# Changing a nanobody against a winged helix-turn-helix regulator

The target is a winged helix-turn-helix transcriptional regulator from Actinomycetota.

Target sequence: MTDDALERVGTALADPTRRRILLVLLDRGAYPAELADALGAGRTNISNHLACLRGCGLVRATREGRQVRYELSSPRLAHALADLIDLELEVEQHHNDLDGRG

Starting nanobody, numbered sequentially along the chain: QVQLVESGGGSVQAGGSLRLSCAASGSYISIYYMAWFRQAPGKGREGVAVIHRGPRYADAVKGRFTISQDNAKNTLYLQMNSLKPEDTAMYYCAAGNIVFLSENDLSEDDFSYWGQGTQVTVSS

The predicted pose of the binder on its target:
């Protein structure tokens, strides 16, 4: 499907922990233990999110002996994520006069 | 990853002004927030100013120093006015991943990338 990548990226970005993982990986590749420590999260929680990101094609895993190093799957994804972070969105403010609830 | 290069340091008389610059280069600069730190002789490194959700300053420099960024967002500035001898220090530009920004905002532990520093000397 022509929008399959958009669906995968959208699903990945919906979760705050996956967003934080991707921000670390924009900086550098990392092991799951490093991500867990850096983000203040449980090892199982991080591993589950990495499995999701890998299944969605957003990260790749490389075996390094007993450890597995994760990184973003491509430079194109990294550029796209950086561009999304740079967006300046004009968000309409709610008015009590306009919709009765703010 | 980011590389940081400071410039603009020098010697001035008390009451004078200096403008520091920090050129940032690297990939995905937008994921970093940037700050100025300083280290006086015999002291630890302390936060001076940061831009993240607006400018924030250490109490010792409020009203005298102004942090700003270029429209291109690759250069950080520190305008230092009404300089005092106690402002004498090595000044460092620092960058941290926005994921690690703490509530205390000027902790050096939140910053992973550092420039080489530029010396500021204020004589009485």
């Amino acid at each position: 499907m022509t929008d399959d990548a958009l669906e995968r990226v959208g699903t990945a970005l919906a979760d705050p922990t996956r967003r934080r993982i991707l921000l670390v990986l924009l900086d550098r590749g990392a092991y799951p233990a490093e991500l867990a420590d850096a983000l203040g999260a449980g090892r199982t929680n991080i591993s589950n999110h990495l499995a999701c990101l890998r299944g969605c094609g957003l990260v790749r895993a490389t075996r390094e002996g007993r450890q597995v190093r994760y990184e973003l799957s491509s430079p194109r994804l990294a550029h796209a994520l950086a561009d999304l972070i740079d967006l300046e969105l004009e968000v309409e403010q709610h008015h009590n006069d306009l919709d009765g609830r703010g | 990853q980011v590389q940081l290069v400071e410039s603009g340091g020098g010697s001035v008389q008390a009451g004078g002004s200096l403008r520091l610059s920090c050129a940032a280069s690297g990939s995905y600069i937008s994921i970093y927030y940037m700050a100025w730190f300083r280290q006086a002789p015999g002291k630890g490194r302390e936060g001076v100013a940061v831009i993240h959700r607006g400018p924030r300053y250490a109490d010792a420099v409020k009203g005298r120093f102004t942090i700003s960024q270029d429209n291109a967002k690759n250069t950080l500035y520190l305008q230092m006015n009404s300089l005092k001898p106690e402002d004498t220090a090595m000044y460092y530009c620092a960058a941290g991943n926005i994921v690690f920004l703490s509530e205390n905002d000027l902790s050096e532990d939140d910053f992973s990338y550092w420039g080489q520093g530029t010396q500021v000397t204020v004589s009485s």

Every structure and effect described here comes from computational prediction rather than measurement.

## 1. Y28F, Y32R and Y113A

Are Y28F, Y32R and Y113A together a gain, a loss or a wash? A predicted loss against the starting design. Binder Tyr28 rests against target Leu26, Ala78, His79 and Ala82, while binder Tyr32 and Tyr113 hydrogen-bond to target Asp27. The candidate has no reliable placement. Losing the tyrosines around that carboxylate may be responsible, but no change is isolated.

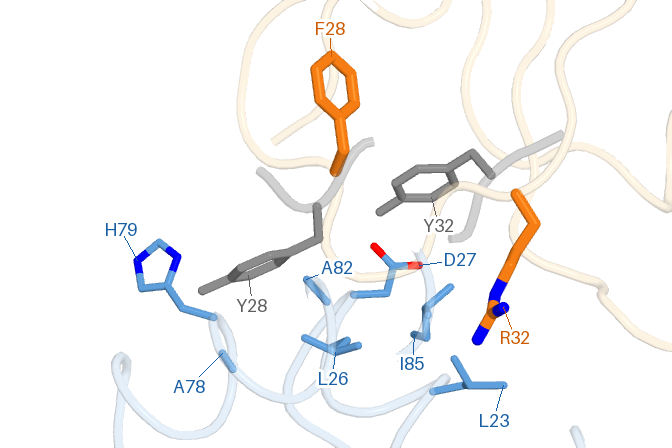
Y28F and Y32R laid onto the earlier pose near target Leu26, Asp27 and His79, with old side chains gray, new ones orange and target residues blue. Dashes in these pictures mark polar contacts in a single prediction; the description keeps to bonds found in a majority of the models.

## 2. S30R and Y32R

How does a candidate with S30R and Y32R compare with the running best? It is predicted to underperform. Binder Ser30 and Tyr32 originally hydrogen-bond to target Asp86 and Asp27, respectively. Arginines complement those acids in charge but may be too long to keep the geometry; their own contacts are uncertain.

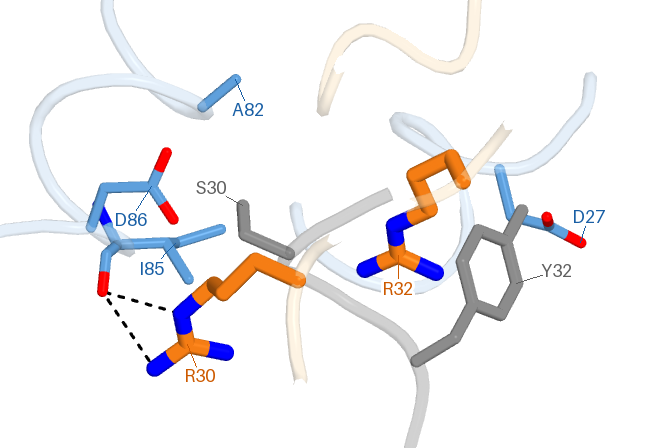
S30R and Y32R with target Asp27, Ala82, Ile85 and Asp86.

## 3. V99I

What is the predicted binding consequence of V99I? Decline. Binder Val99, in the CDR3 loop, fits against target Arg20 and Leu23. Isoleucine adds only a methylene, yet the candidate cannot be placed confidently, suggesting little spare room.

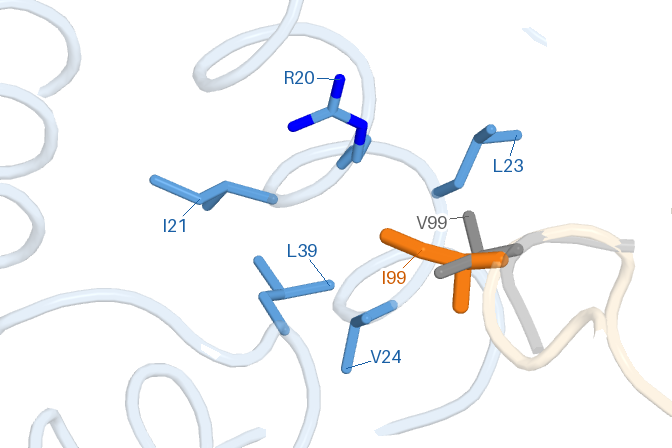
V99I laid onto the earlier pose near target Arg20, Leu23, Val24 and Leu39.

## 4. Y113H

A quick check on Y113H: gain, loss or wash? A computed loss. Binder Tyr113, in CDR3, lies against target Asp27 and hydrogen-bonds to it. Histidine can also donate a hydrogen bond but may not reach as far as needed here. Its position is unresolved.

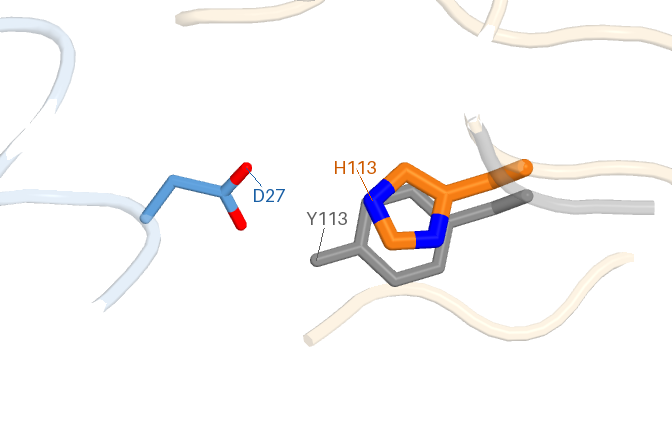
Y113H with target Asp27.

## 5. Y28F

How does Y28F alone fare against the running best? It is predicted to roughly match it and is not kept. The hydroxyl of binder Tyr28, in CDR1, therefore seems dispensable. Phenylalanine could retain the ring's packing against target Leu26, Ala78, His79 and Ala82, though no dependable pose confirms this. The result points toward the other changes as the trouble in candidate 1.

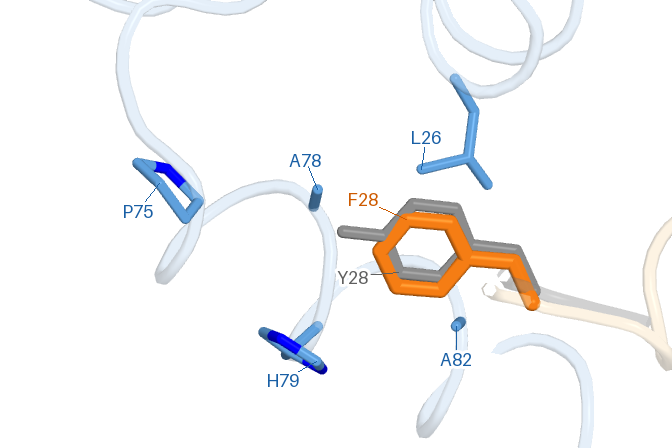
Y28F with target Leu26, Pro75, Ala78, His79 and Ala82.

## 6. Y28E, S30W and N97G

Which word describes the expected binding effect of Y28E, S30W and N97G? Decline. The binder trades its Tyr28 ring for a charge, gains bulk where Ser30 meets target Asp86, and loses the Asn97 side chain at a hydrogen bond to target Leu23's backbone. Any of these could hurt, and the new arrangement is uncertain.

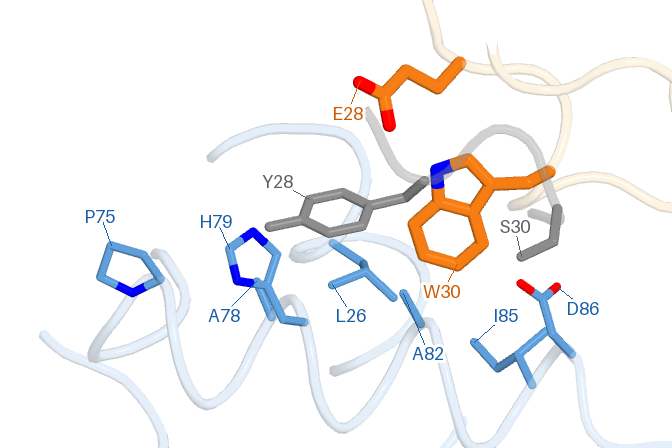
S30W and Y28E with target Leu26, His79, Ala82 and Asp86.

## 7. V99R

Is V99R a gain, a loss or a wash? A predicted loss. A long, positive side chain replaces the binder's compact valine beside target Arg20 and Leu23. No clear pose emerges. Charge repulsion is plausible, although crowding would also account for the isoleucine result.

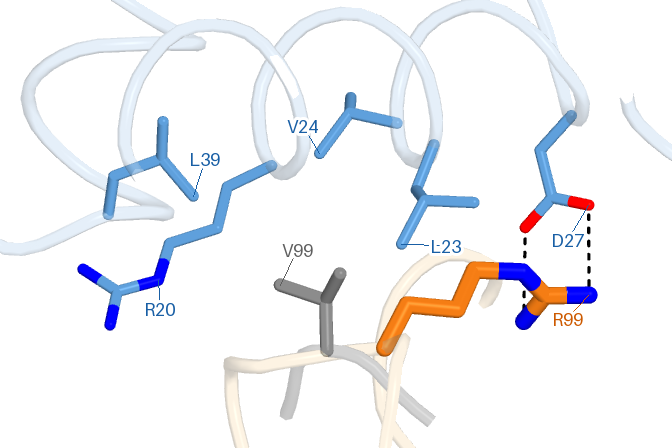
V99R with target Arg20, Leu23, Val24, Asp27 and Leu39.

## 8. V99Y

How does V99Y compare with the running best? It is expected to underperform. Tyrosine offers target Arg20 and Leu23 a broad ring, but the candidate finds no convincing placement. Aliphatic, charged and aromatic replacements all fall short of the smaller binder Val99, which suggests a size limit.

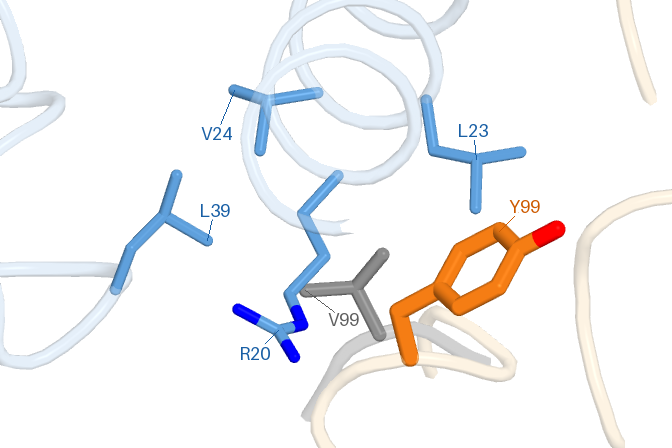
V99Y laid onto the earlier pose near target Arg20, Leu23, Val24 and Leu39.

## 9. Y28L and Y113F

What do Y28L and Y113F mean for predicted binding? Decline. Leucine removes the binder's flat ring beside target His79 and Ala82, and phenylalanine lacks the hydroxyl that binder Tyr113 offers target Asp27. Either could matter, and the new contacts are unknown.

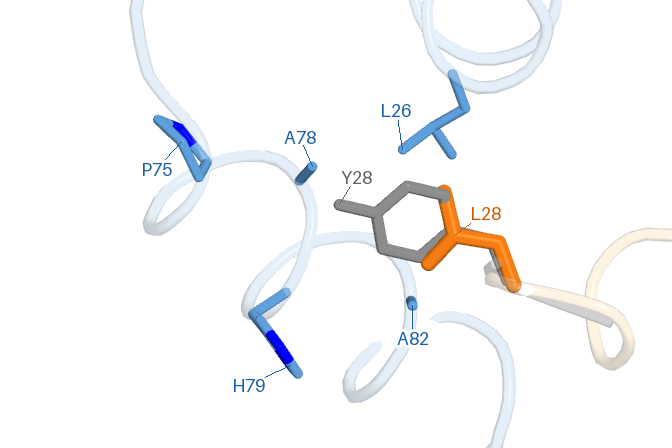
Y28L with target Leu26, Pro75, Ala78, His79 and Ala82.

## 10. S27R and F111Y

A quick check on S27R with F111Y: gain, loss or wash? A predicted gain, making this the running best. Neither binder position, 27 in CDR1 or 111 in CDR3, touches the target consistently before or after. Elsewhere, binder Gln1 gains a backbone-to-backbone hydrogen bond with target Asp27. The effect may be indirect, since contacts at the changed positions do not explain it.

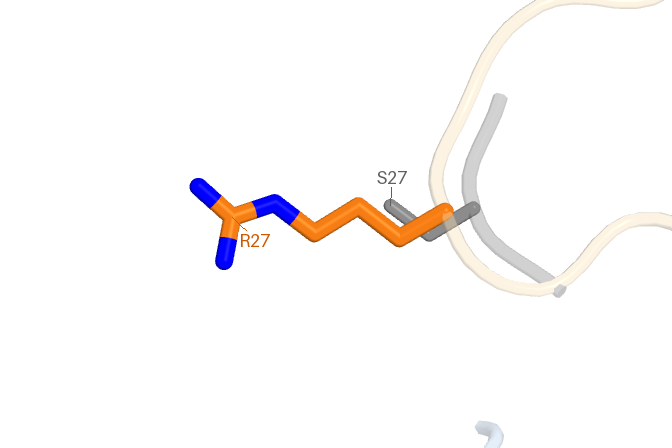
S27R, with no target residue close enough to draw.

## 11. I31P and Y113G

How do I31P and Y113G together affect the running best? The candidate is predicted to underperform it by a wide margin. Binder Ile31 sits against target Leu26 and Asp27, and proline there may distort CDR1. Glycine removes the ring and hydroxyl that binder Tyr113 presents to the same aspartate. Both changes threaten one patch, though no trustworthy pose shows how.

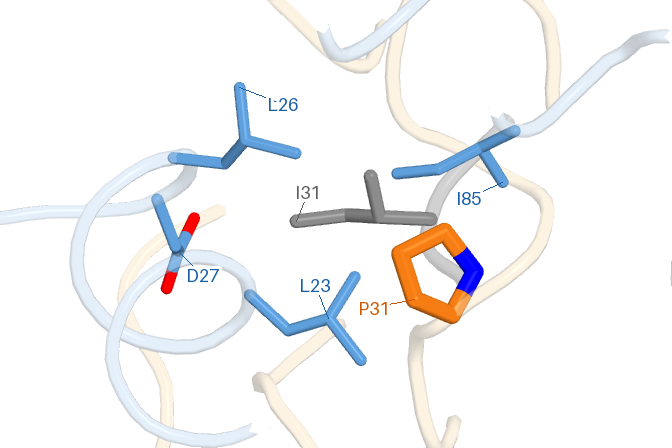
I31P with target Leu23, Leu26, Asp27 and Ile85.

## 12. R53K, G54N and N104G

Which word sums up modelled binding after R53K, G54N and N104G? Improvement, and all three carry forward. In CDR2, binder Arg53 has no lasting target contact, whereas Lys53 hydrogen-bonds to the backbones of target Ile85 and Leu87 and lies against Asp86 and Glu88. Lysine's ammonium group plausibly suits the carbonyls and acids at this helix end. Binder positions 54 and 104 make no steady contact either way, but could contribute through loop shape.

Elsewhere, binder Arg27 gains hydrogen bonds to the backbones of target Leu26 and Asp27, as does binder Ser30 to that of target Ala82. Binder Gln1 loses its bonding to target Asp27, and binder Tyr28 leaves target Leu26.

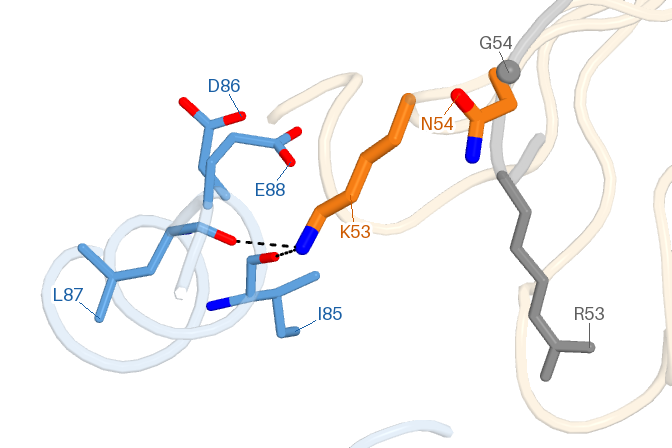
R53K and G54N, with the old binder laid onto the new pose, near target Ile85, Asp86, Leu87 and Glu88.

## 13. S30G

Is S30G a gain, a loss or a wash? A large predicted loss. Binder Ser30 hydrogen-bonds to target Ala82's backbone and rests against Asp86, while glycine merely grazes target Ile85. Binder Tyr28 also gives up target His79 and hydrogen-bonds to Asp86. This isolated change suggests that serine's small polar side chain anchors CDR1, while glycine may also loosen the loop.

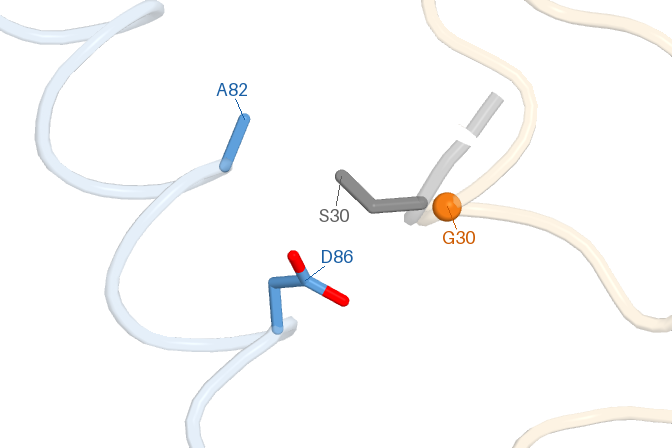
S30G with target Ala82 and Asp86.

## 14. Y32M and Y113F

How does Y32M with Y113F compare with the running best? It is computed to fall far short. Binder Tyr32 and Tyr113 both hydrogen-bond to target Asp27, and neither replacement has a side-chain donor. The pose is uncertain, but surrounding a carboxylate with nonpolar groups would plausibly be costly.

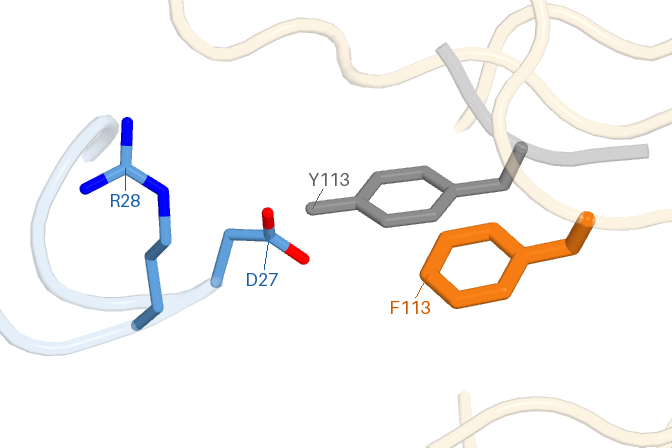
Y113F with target Asp27 and Arg28.

## 15. G96V

What is the expected binding consequence of G96V? Improvement, and a large one, giving a new running best. Neither glycine nor valine at this CDR3 position holds a target contact. Elsewhere, binder Tyr28 gains packing against target Ala78, and framework Asn71 against target Asp86. Binder Ser30 exchanges its bond to target Ala82 and its packing on Asp86 for a hydrogen bond to Asp86. Binder Arg27 loses its bond to target Leu26. Valine may stiffen the loop or fill space within the nanobody, though the contacts alone do not explain the size of the gain.

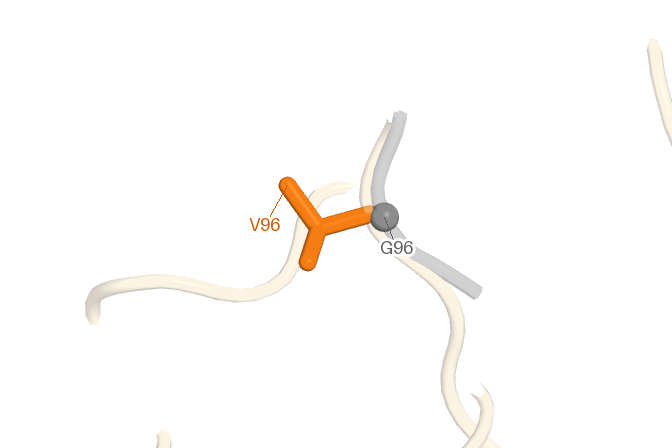
G96V, with no target residue close enough to draw.

## 16. R27S, S30G and F100Y

A quick check on R27S, S30G and F100Y: gain, loss or wash? A predicted loss. Binder Arg27 packs against target Asp27 and bonds to its backbone, whereas serine bonds to target Leu26's backbone. Binder Gly30 loses serine's hydrogen bond to target Asp86, only brushing it and Ile85, and binder Asn71 loses its packing there. Either ring at binder position 100 meets target Ala38. Given candidate 13, S30G is the likeliest cause.

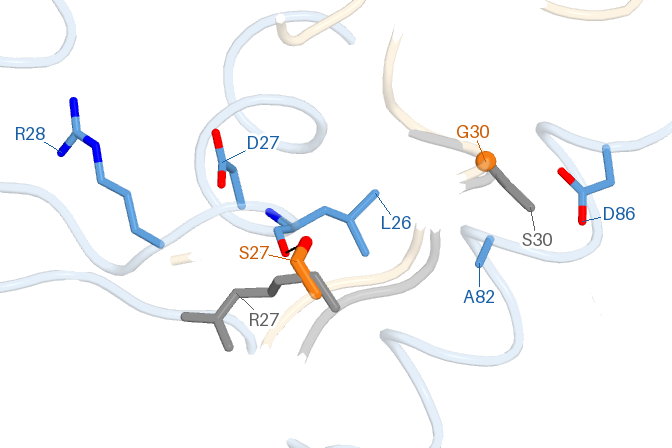
R27S and S30G with target Leu26, Asp27, Arg28, Ala82 and Asp86.

## 17. I31V and N97W

How does I31V with N97W fare against the running best? It is predicted to do far worse. Valine shortens binder Ile31 where it meets target Leu26 and Asp27, and tryptophan adds a bulky ring where binder Asn97 hydrogen-bonds to target Leu23's backbone. Lost packing, lost bonding and crowding are all possible, and the candidate cannot be positioned reliably.

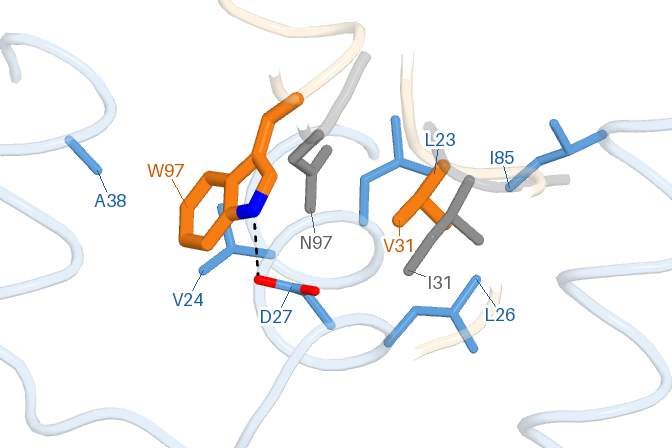
N97W and I31V with target Leu23, Val24, Leu26 and Asp27.

## The final design and what the target favors

The overall best is candidate 15, carrying S27R, R53K, G54N, G96V, N104G and F111Y. It is predicted to be far better than the start, with a confidently modelled interface.

Final sequence: QVQLVESGGGSVQAGGSLRLSCAASGRYISIYYMAWFRQAPGKGREGVAVIHKNPRYADAVKGRFTISQDNAKNTLYLQMNSLKPEDTAMYYCAAVNIVFLSEGDLSEDDYSYWGQGTQVTVSS

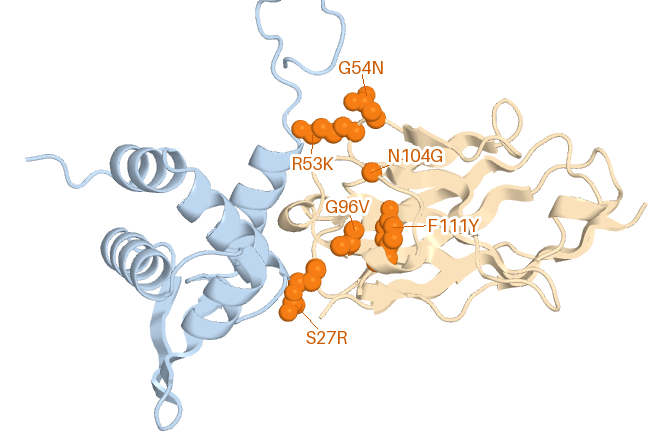
The final complex, with the target pale blue, the binder pale orange and side chains that differ from the start as orange spheres.

The predictions favor well-placed hydrogen bonds around target Asp27 and Asp86. Asp27 takes binder Tyr32 and Tyr113, with binder Arg27 reaching its backbone. Asp86 takes the small, polar binder residues Ser30 and Asn71, while binder Lys53 bonds to the neighboring target backbone. Binder Asn97 adds a polar link to the backbone of target Leu23.

For packing, they favor an aromatic ring at binder position 28 against target Ala78, His79 and Ala82, and compact Val99 against target Arg20 and Leu23. The best design also keeps hydrophobic Ile31 on target Leu26 and Asp27, Ile98 on target Leu23 and Phe100 on target Ala38, though none is tested alone. Away from direct contact, valine is strongly favored over glycine at binder position 96.

The predictions argue against enlarging binder Val99, reducing Ser30 to glycine, or replacing the tyrosines that hold target Asp27.